The target is a polymerase beta nucleotidyltransferase domain-containing protein from bacteria.

Target sequence: MINKIAEYFAAKQEVVAVYLFGSRARGQEKKLSDVDLGILLERNVLSAQNDLRTTYLVELARILRKDLHIVIMNGAGEGILAQVFKHGKCIFQRDPRTLARFKTASYSMIADFGYLRAMMEEAMVSRILGGAE

Starting minibinder sequence: SLEIRILAAVSYMELLADIKKHLDKEDFLYILNNAMKRHPPYKPQLQLFAKGVEEDDFDEEEFLKKVVEIVKEQ

Folding the sequences together gives this model.
């Protein structure tokens, strides 16, 4: 299965990298679980990302005969990107430098959310204690 | 409120330690350096972290104990 996915995307010049994520990437619930794929695209095709996502979904579903979930990583939020990079597996990459830069930028965003959480927790407690008088 | 400040600081530093596991040294130091500029309340803890990473002398358990001590001194 992984080899078929990698070979499929090797023909797609606009695809920088492909990650397998979700339960299949963790080696847990593997039976008939959906296949979760994260796709990193070249910047120059982002205006067509919805059409590309649909094309990949249709073509891969015919090859794999499995339910697929495809996420375009370029616009994904920090929660999804954390799942992809922390627990996912890179199963195809064309441009390691572009992937590395995107990965670092993603973790920078994840780290900024961690700071915001810490500051909000401190501010919320201060307000509660001050108001509890 | 000291307990809440400790929890917040430790949680933030634990997140950064987890991120470190997924990046090479230079990319992780880039994140720490940006955090020091953008997040002044945690600058002492981030400086300590960056020093340990730069010297290849980072131990998460020892670091977190020092984070707690820094918060107590603030």
């Amino acid at each position: 299965m992984i080899n078929k996915i990698a070979e499929y995307f090797a023909a797609k010049q606009e695809v920088v990298a492909v990650y397998l994520f979700g339960s299949r990437a963790r080696g847990q619930e593997k039976k008939l679980s959906d296949v979760d794929l994260g796709i990193l695209l070249e910047r120059n095709v982002l205006s067509a990302q919805n059409d590309l996502r649909t094309t990949y979904l249709v073509e891969l579903a015919r090859i794999l005969r499995k339910d697929l979930h495809i996420v375009i990583m370029n616009g994904a939020g920090e929660g999804i990107l954390a799942q992809v990079f922390k627990h996912g597996k890179c199963i195809f990459q064309r441009d390691p430098r572009t992937l590395a830069r995107f990965k670092t930028a993603s973790y920078s965003m994840i780290a900024d959310f961690g700071y915001l959480r810490a500051m909000m927790e401190e501010a919320m407690v201060s307000r509660i204690l001050g108001g509890a008088e | 409120s000291l307990e809440i400040r400790i929890l917040a600081a430790v949680s933030y530093m634990e997140l950064l330690a987890d991120i470190k596991k997924h990046l090479d040294k230079e990319d992780f130091l880039y994140i720490l350096n940006n955090a020091m500029k953008r997040h002044p309340p945690y600058k002492p803890q981030l400086q300590l972290f960056a020093k340990g990473v730069e010297e290849d002398d980072f131990d998460e358990e020892e670091f977190l104990k020092k984070v707690v001590e820094i918060v107590k001194e603030q």

All structures and binding effects here are model predictions, and experiments might show something different.

## Tyr12 and His22

In the binder's first helix, Tyr12 lies against target Gly114 and Tyr115, while His22 touches Lys86 and Tyr107 and makes a backbone hydrogen bond with Lys103. Is the binder improved by changing tyrosine 12 to leucine and histidine 22 to glutamate?

It appears not; predicted binding worsens greatly, and the mutant cannot be placed reliably on the target. Losing both rings may remove important packing, but their shares cannot be separated here.

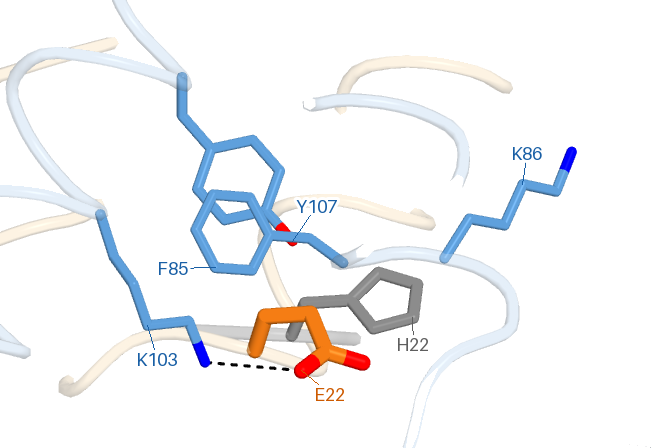
Histidine 22 to glutamate near target Lys86, Lys103 and Tyr107, with the old side chain gray, the new one orange and target residues blue. Throughout, dashed lines are the polar contacts of just the one model drawn; some don't hold up in repeat predictions, and the text doesn't count them.

## Arg5 and Leu23

Binder Arg5, in the first helix, rests on target Glu122, and Leu23, in the following loop, on Lys103 and Tyr107. Is predicted binding preserved, improved or reduced by arginine 5 to histidine with leucine 23 to methionine?

Preserved. His5 hydrogen-bonds to Glu122, and Met23 keeps Tyr107 while trading Lys103 for Thr104. Each probably does much the same job as its predecessor. The starting design stays.

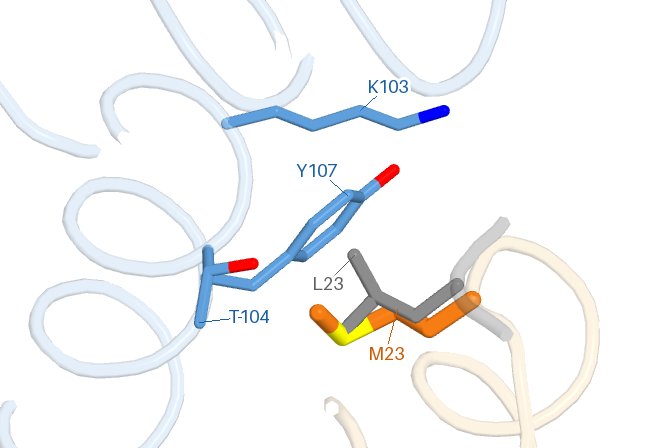
Leucine 23 to methionine beside target Lys103, Thr104 and Tyr107.

## Ile4

Early in the first helix, binder Ile4 sits against target Val125. Does changing isoleucine 4 to glycine make a better binder?

Yes, a far better one in the prediction. Gly4 only grazes Glu122 and Val125, but binder Ser1 gains a backbone hydrogen bond with target Ser126 and Leu15 reaches Ile110, although His39 loses its bond to Asp112. Removing the branched side chain may let the helix settle more comfortably. This mutant becomes the best design so far.

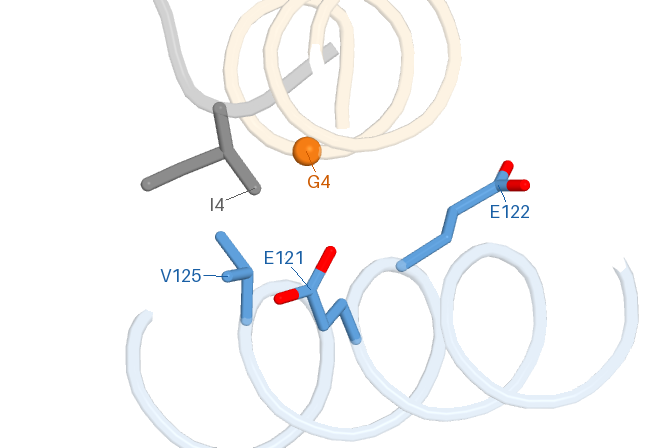
Isoleucine 4 to glycine opposite target Glu121, Glu122 and Val125.

## Ala35 and Tyr42

Binder Ala35, in the second helix, has no consistent partner, while loop residue Tyr42 leans on target Tyr115 and Met119. Would you class alanine 35 to glutamine with tyrosine 42 to phenylalanine as affinity-enhancing, affinity-reducing or neutral?

Affinity-enhancing, by prediction. Gln35 reaches target Ala111 and hydrogen-bonds to Asp112, as binder His39 now does again. Phe42 keeps the same partners without a hydroxyl. The longer polar side chain plausibly fills a gap, though neither substitution is tested alone. Both join Gly4 in the best design so far.

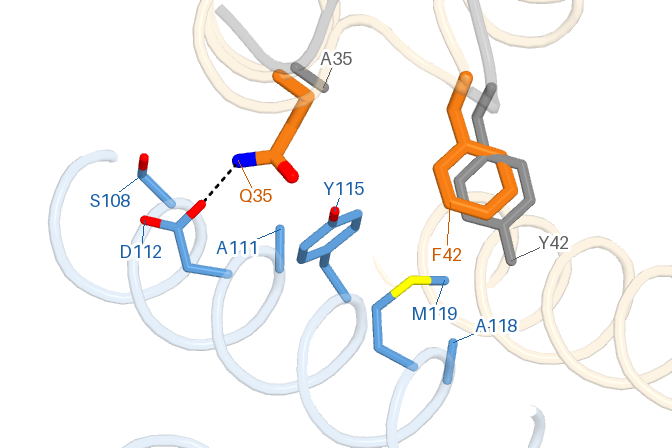
Alanine 35 to glutamine and tyrosine 42 to phenylalanine near target Ala111, Asp112, Tyr115 and Met119.

## Asp27

In the second helix, binder Asp27 now only brushes target Thr104. Is the binder improved by aspartate 27 to asparagine?

It appears not; predicted binding hardly changes. Asn27 rests against Thr104, but neither this contact nor the lost charge seems to matter much. Asp27 stays.

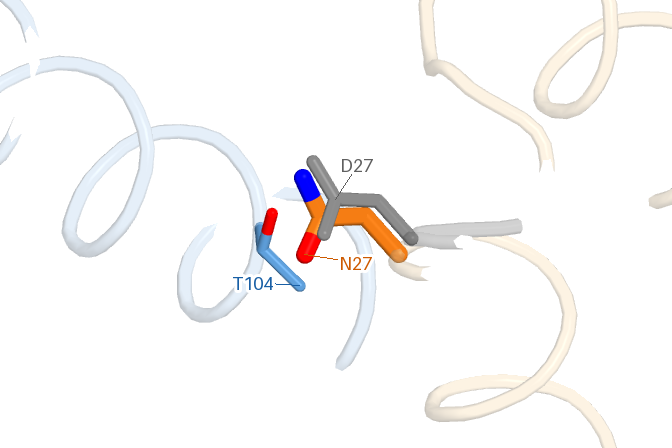
Aspartate 27 to asparagine beside target Thr104.

## Ala8

Binder Ala8, in the first helix, meets target Ala118. Is binding preserved, improved or reduced following alanine 8 to valine?

Sharply reduced, the model predicts. Val8 touches Met119 and Glu122 as well, but binder Ser1 loses Ser126, Arg5 loses Glu122 and Phe42 loses Met119. Two facing alanines let helices approach closely, and a bulkier residue probably disturbs that fit. Ala8 is retained.

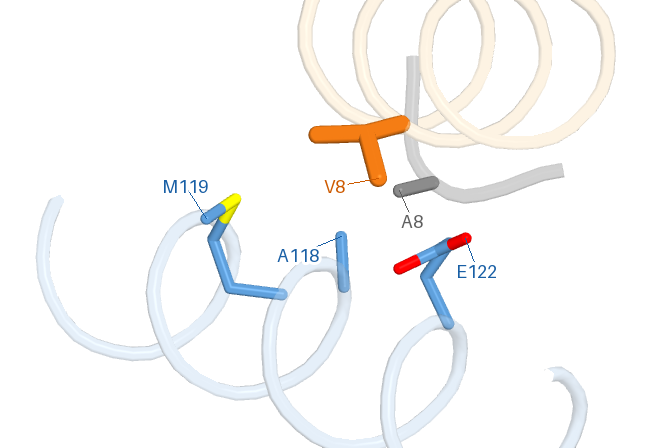
Alanine 8 to valine against target Ala118, Met119 and Glu122.

## Leu15 and Pro41

Binder Leu15, in the first helix, touches target Ile110, while loop residue Pro41 makes no lasting contact. Does leucine 15 to valine with proline 41 to aspartate make a better binder?

No, it is predicted to be about the same. Val15 meets Gly114 instead, binder Ile19 picks up Ile110, and Asp41 hydrogen-bonds to Tyr115. The neighboring isoleucine may cover for the shorter side chain. Neither substitution is kept.

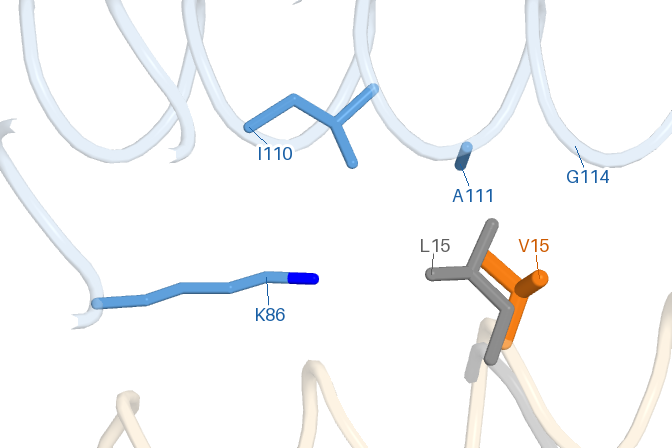
Leucine 15 to valine near target Ile110, Ala111 and Gly114.

## Pro41

The binder's loop still has Pro41, with no steady target partner. On its own, is proline 41 to aspartate affinity-enhancing, affinity-reducing or neutral?

Neutral in the model. Asp41 again lies against target Tyr115 and hydrogen-bonds to it. That bond may merely repay the cost of displacing water and losing proline's rigidity. Pro41 remains.

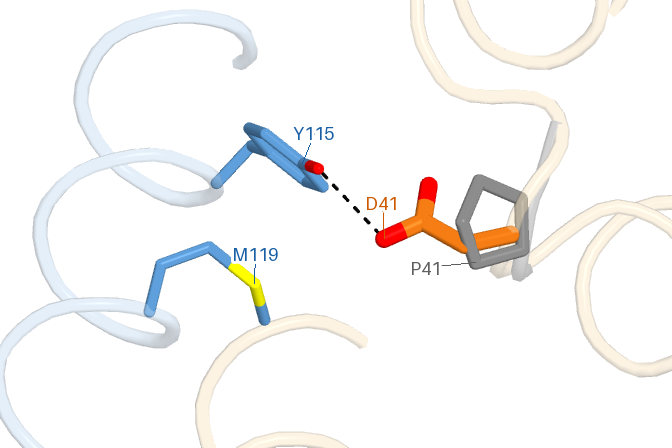
Proline 41 to aspartate near target Tyr115 and Met119.

## His22 and Arg38

Binder His22 contacts target Lys86, Lys103 and Tyr107, and Arg38, in the second helix, forms a salt bridge with Asp112. Is the binder improved by histidine 22 to valine with arginine 38 to asparagine?

It appears not; predicted binding worsens. Val22 keeps only Tyr107, Asn38 has no stable partner, and binder Asp18 loses its salt bridge to Lys86. Both replacements seem too short to reach the old polar partners, and either could be responsible. Both are dropped.

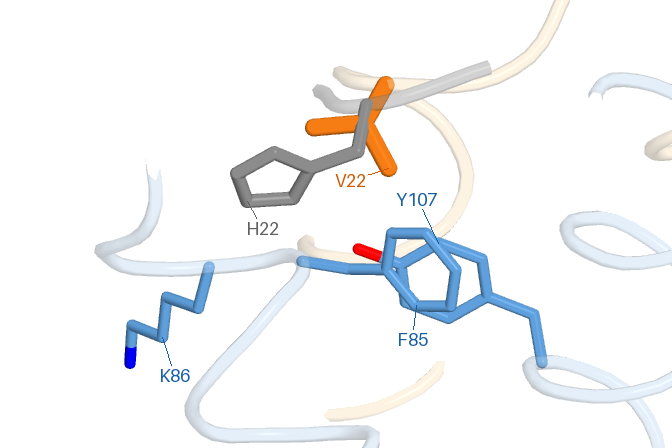
Histidine 22 to valine near target Phe85, Lys86 and Tyr107.

## Tyr12

In the best design so far, first-helix Tyr12 rests on target Tyr115. Is binding preserved, improved or reduced following tyrosine 12 to leucine alone?

Reduced, according to the prediction. Leu12 still touches Tyr115, so the partner alone does not explain the drop. A broad, flat ring probably covers the target tyrosine better than a branched chain can. Tyr12 stays.

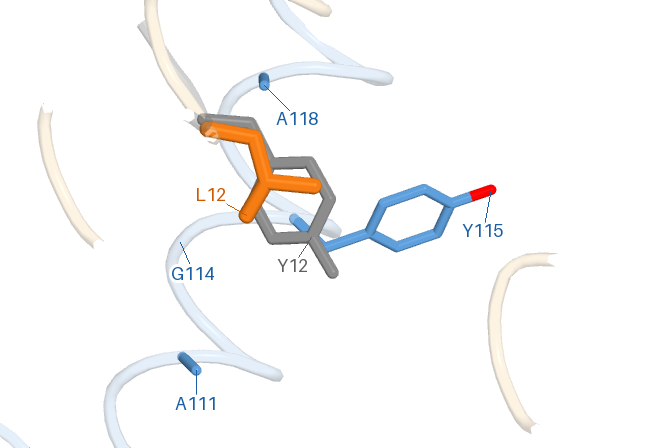
Tyrosine 12 to leucine near target Gly114, Tyr115 and Ala118.

## Glu3 and Asp18

Along the binder's first helix, Glu3 touches target Leu129 and Asp18 forms a salt bridge with Lys86. Does glutamate 3 to isoleucine with aspartate 18 to glutamate make a better binder?

No, the prediction is much the same. Ile3 keeps Leu129, and Glu18 touches Lys86 without the salt bridge. Either that bridge is dispensable or a better hydrophobic match at Leu129 offsets its loss. Neither substitution is carried forward.

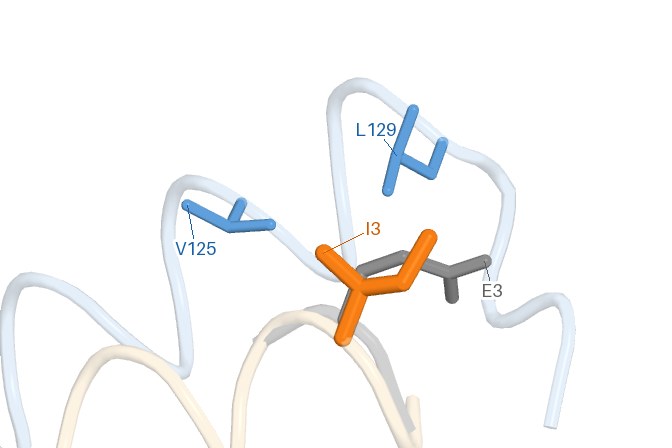
Glutamate 3 to isoleucine beside target Val125 and Leu129.

## Leu16

Binder Leu16, in the first helix, makes only glancing contact with target Ala111. Would leucine 16 to isoleucine be affinity-enhancing, affinity-reducing or neutral?

Neutral, as modelled. Ile16 is just as marginal, and a new hydrogen bond from binder Asn34 to target Ser108 brings no clear benefit. Swapping similar hydrophobic residues probably matters little with so slight a contact. Leu16 is kept.

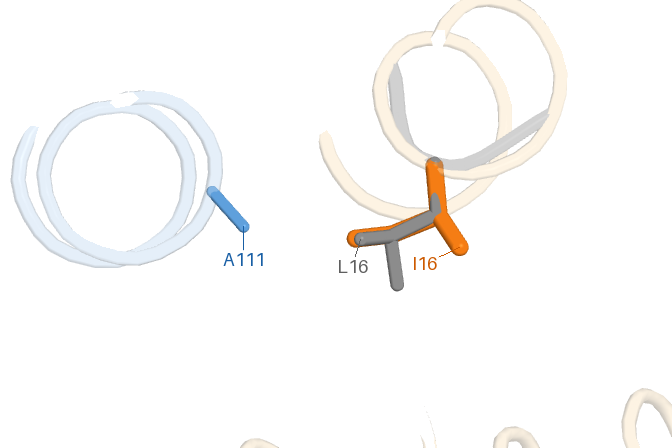
Leucine 16 to isoleucine near target Ala111.

## Glu3 and Ala8

In the first helix, binder Glu3 lies on target Leu129 and Ala8 on Ala118. Is the binder improved by glutamate 3 to lysine with alanine 8 to glutamine?

It appears not; predicted binding falls steeply. Lys3 loses hold of Leu129, Gln8 extends to Glu122, and binder Phe42 again loses Met119. The resemblance to the valine mutant suggests crowding at position 8, although Lys3 may contribute. Both are discarded.

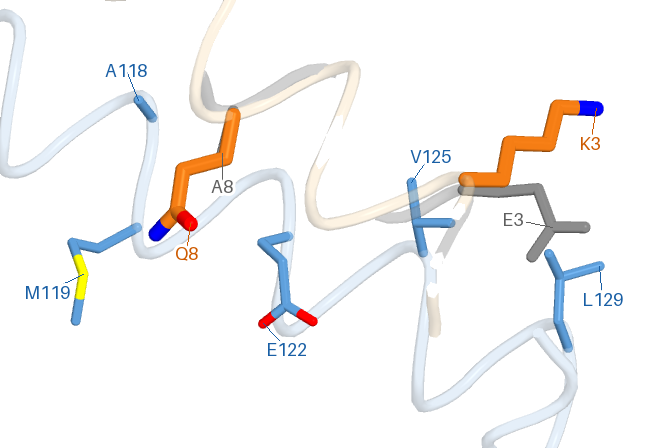
Glutamate 3 to lysine and alanine 8 to glutamine near target Ala118, Glu122 and Leu129.

## His22

In the binder's first helix, His22 lies against target Lys86 and Tyr107, with a backbone hydrogen bond to Lys103. Is binding preserved, improved or reduced following histidine 22 to glutamate alone?

Greatly reduced in the prediction. Glu22 forms a salt bridge with Lys103 but gives up Lys86 and Tyr107, and the bridge from binder Asp18 to Lys86 disappears. Together with the valine mutant, this suggests that the site needs the ring's shape and packing more than a complementary charge. His22 stays.

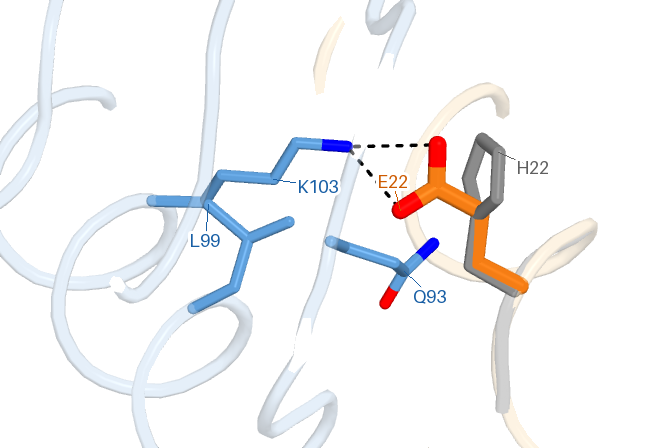
Histidine 22 to glutamate near target Gln93, Leu99 and Lys103, with the old binder laid onto the new pose.

## His39

Just past the second helix, binder His39 hydrogen-bonds to target Asp112 and rests on Tyr115. Does histidine 39 to arginine make a better binder?

No, predicted binding is about level. Arg39 keeps Tyr115 and forms a salt bridge with Asp112, while binder Arg38 stops packing against that aspartate. With Gln35 and Arg38 already serving Asp112, another positive charge may add little. His39 remains.

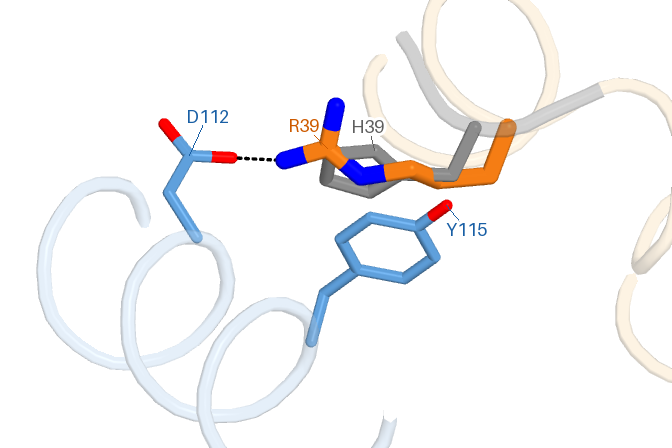
Histidine 39 to arginine beside target Asp112 and Tyr115.

## Asp27 and Ile31

In the binder's second helix, Asp27 skims target Thr104, and Ile31 nestles among Thr104, Tyr107 and Ser108. Is aspartate 27 to phenylalanine with isoleucine 31 to valine affinity-enhancing, affinity-reducing or neutral?

Strongly affinity-reducing, by prediction, and no dependable binding arrangement emerges. Phenylalanine might crowd Thr104, or valine might leave its site underfilled, but there are no trustworthy contacts to decide between them. Neither is adopted.

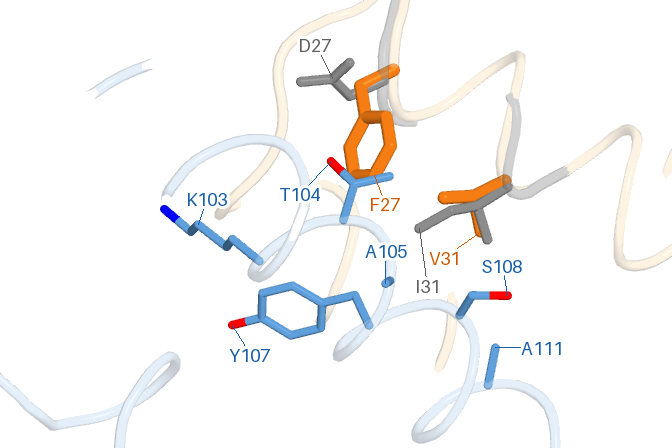
Aspartate 27 to phenylalanine and isoleucine 31 to valine near target Thr104, Tyr107 and Ser108, with the mutant laid onto the earlier design's pose.

## Ile31 and His39

Binder Ile31 fits against target Thr104, Tyr107 and Ser108, while loop residue His39 touches Tyr115 and hydrogen-bonds to Asp112. Is the binder improved by isoleucine 31 to asparagine with histidine 39 to tryptophan?

It appears not; predicted binding is far worse. Asn31 trades its packing for a hydrogen bond to the backbone of Tyr107. Trp39 touches both old partners but lacks the bond to Asp112. Both mutants that replace Ile31 fare badly, hinting that its hydrophobic bulk matters, though each carries another substitution. Ile31 and His39 stay.

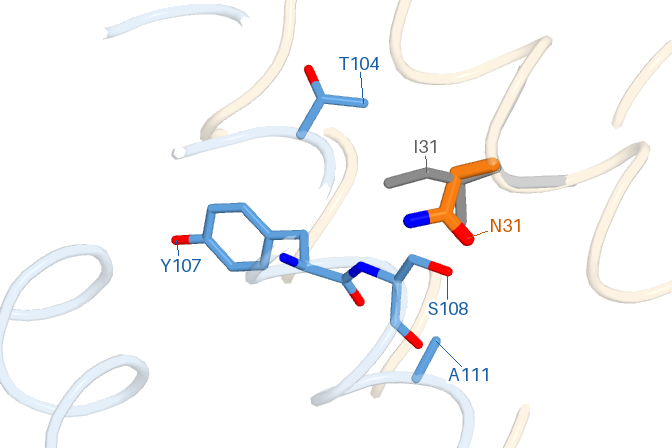
Isoleucine 31 to asparagine near target Thr104, Tyr107 and Ser108.

## Leu7 and Ser11

In the first helix, binder Leu7 lightly touches target Glu121 and Val125, and Ser11 hydrogen-bonds to Glu121. Is binding preserved, improved or reduced following leucine 7 to histidine with serine 11 to tyrosine?

Preserved, the model suggests. His7 takes over the hydrogen bond to Glu121, and Tyr11 spreads across Arg117, Ala118 and Glu121, while binder Leu15 shifts from Ile110 to Gly114. There seems to be room for rings here, but no net gain. Neither is kept.

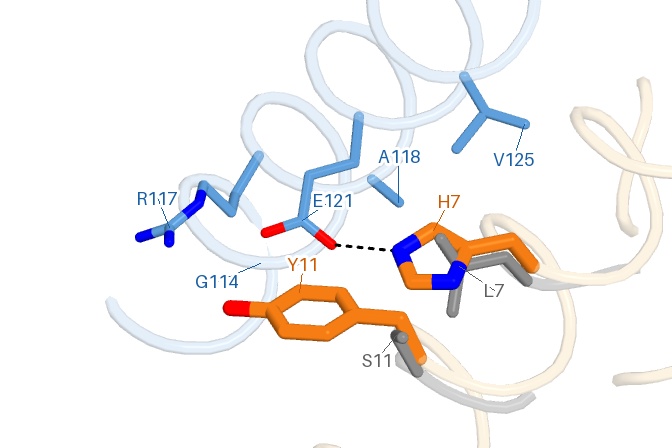
Leucine 7 to histidine and serine 11 to tyrosine near target Arg117, Ala118, Glu121 and Val125.

## Ser11 and Leu23

Binder Ser11 hydrogen-bonds to target Glu121, and Leu23, between the first two helices, lies on Lys103 and Tyr107. Does serine 11 to phenylalanine with leucine 23 to tryptophan make a better binder?

No, a much worse one by prediction, with no reliable placement on the target. Since position 11 accepted tyrosine and position 23 accepted slender methionine, tryptophan's bulk is a reasonable suspect. However, Phe11 also leaves Glu121 without its hydrogen bond, with no His7 to step in. Both are set aside.

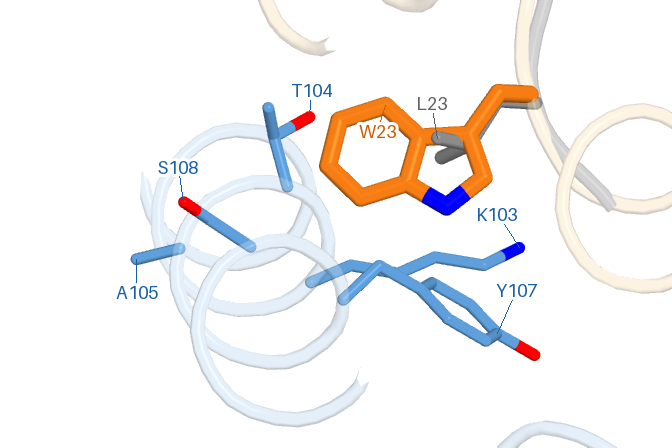
Leucine 23 to tryptophan near target Lys103, Thr104 and Tyr107, with the mutant laid onto the earlier design's pose.

## What the target wants

The best design overall carries isoleucine 4 to glycine, alanine 35 to glutamine and tyrosine 42 to phenylalanine. It is predicted to bind far better than the starting design, with a confidently modelled interface.

Final sequence: SLEGRILAAVSYMELLADIKKHLDKEDFLYILNNQMKRHPPFKPQLQLFAKGVEEDDFDEEEFLKKVVEIVKEQ

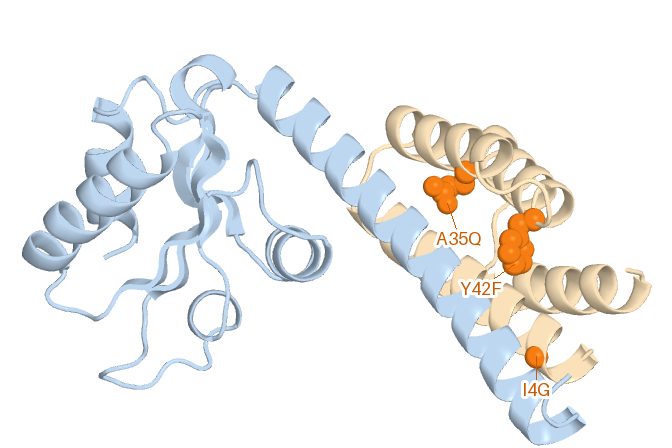
The final complex, with the target pale blue, the binder pale orange and side chains that differ from the start as orange spheres.

The predictions favor small residues early in the binder's first helix: glycine at position 4, opposite target Val125, and alanine at 8, opposite Ala118. They favor rings at 12 and 22, with tyrosine on target Tyr115 and histidine between Lys86 and Tyr107. Around target Tyr107, the preferred design uses medium-sized hydrophobic residues, Ile19, Leu23 and Ile31, though none is tested alone. Target Asp112 is met by the hydrogen-bond donors Gln35, Arg38 and His39, with Phe42 covering nearby Tyr115 and Met119.

The model argues against enlarging position 8 or replacing the rings at 12 and 22, and, less certainly, against shrinking position 31 or putting tryptophan at 23. Extra polar contacts at 39 or 41 bring no predicted gain, so on this surface the predictions favor a close fit over simply adding bonds.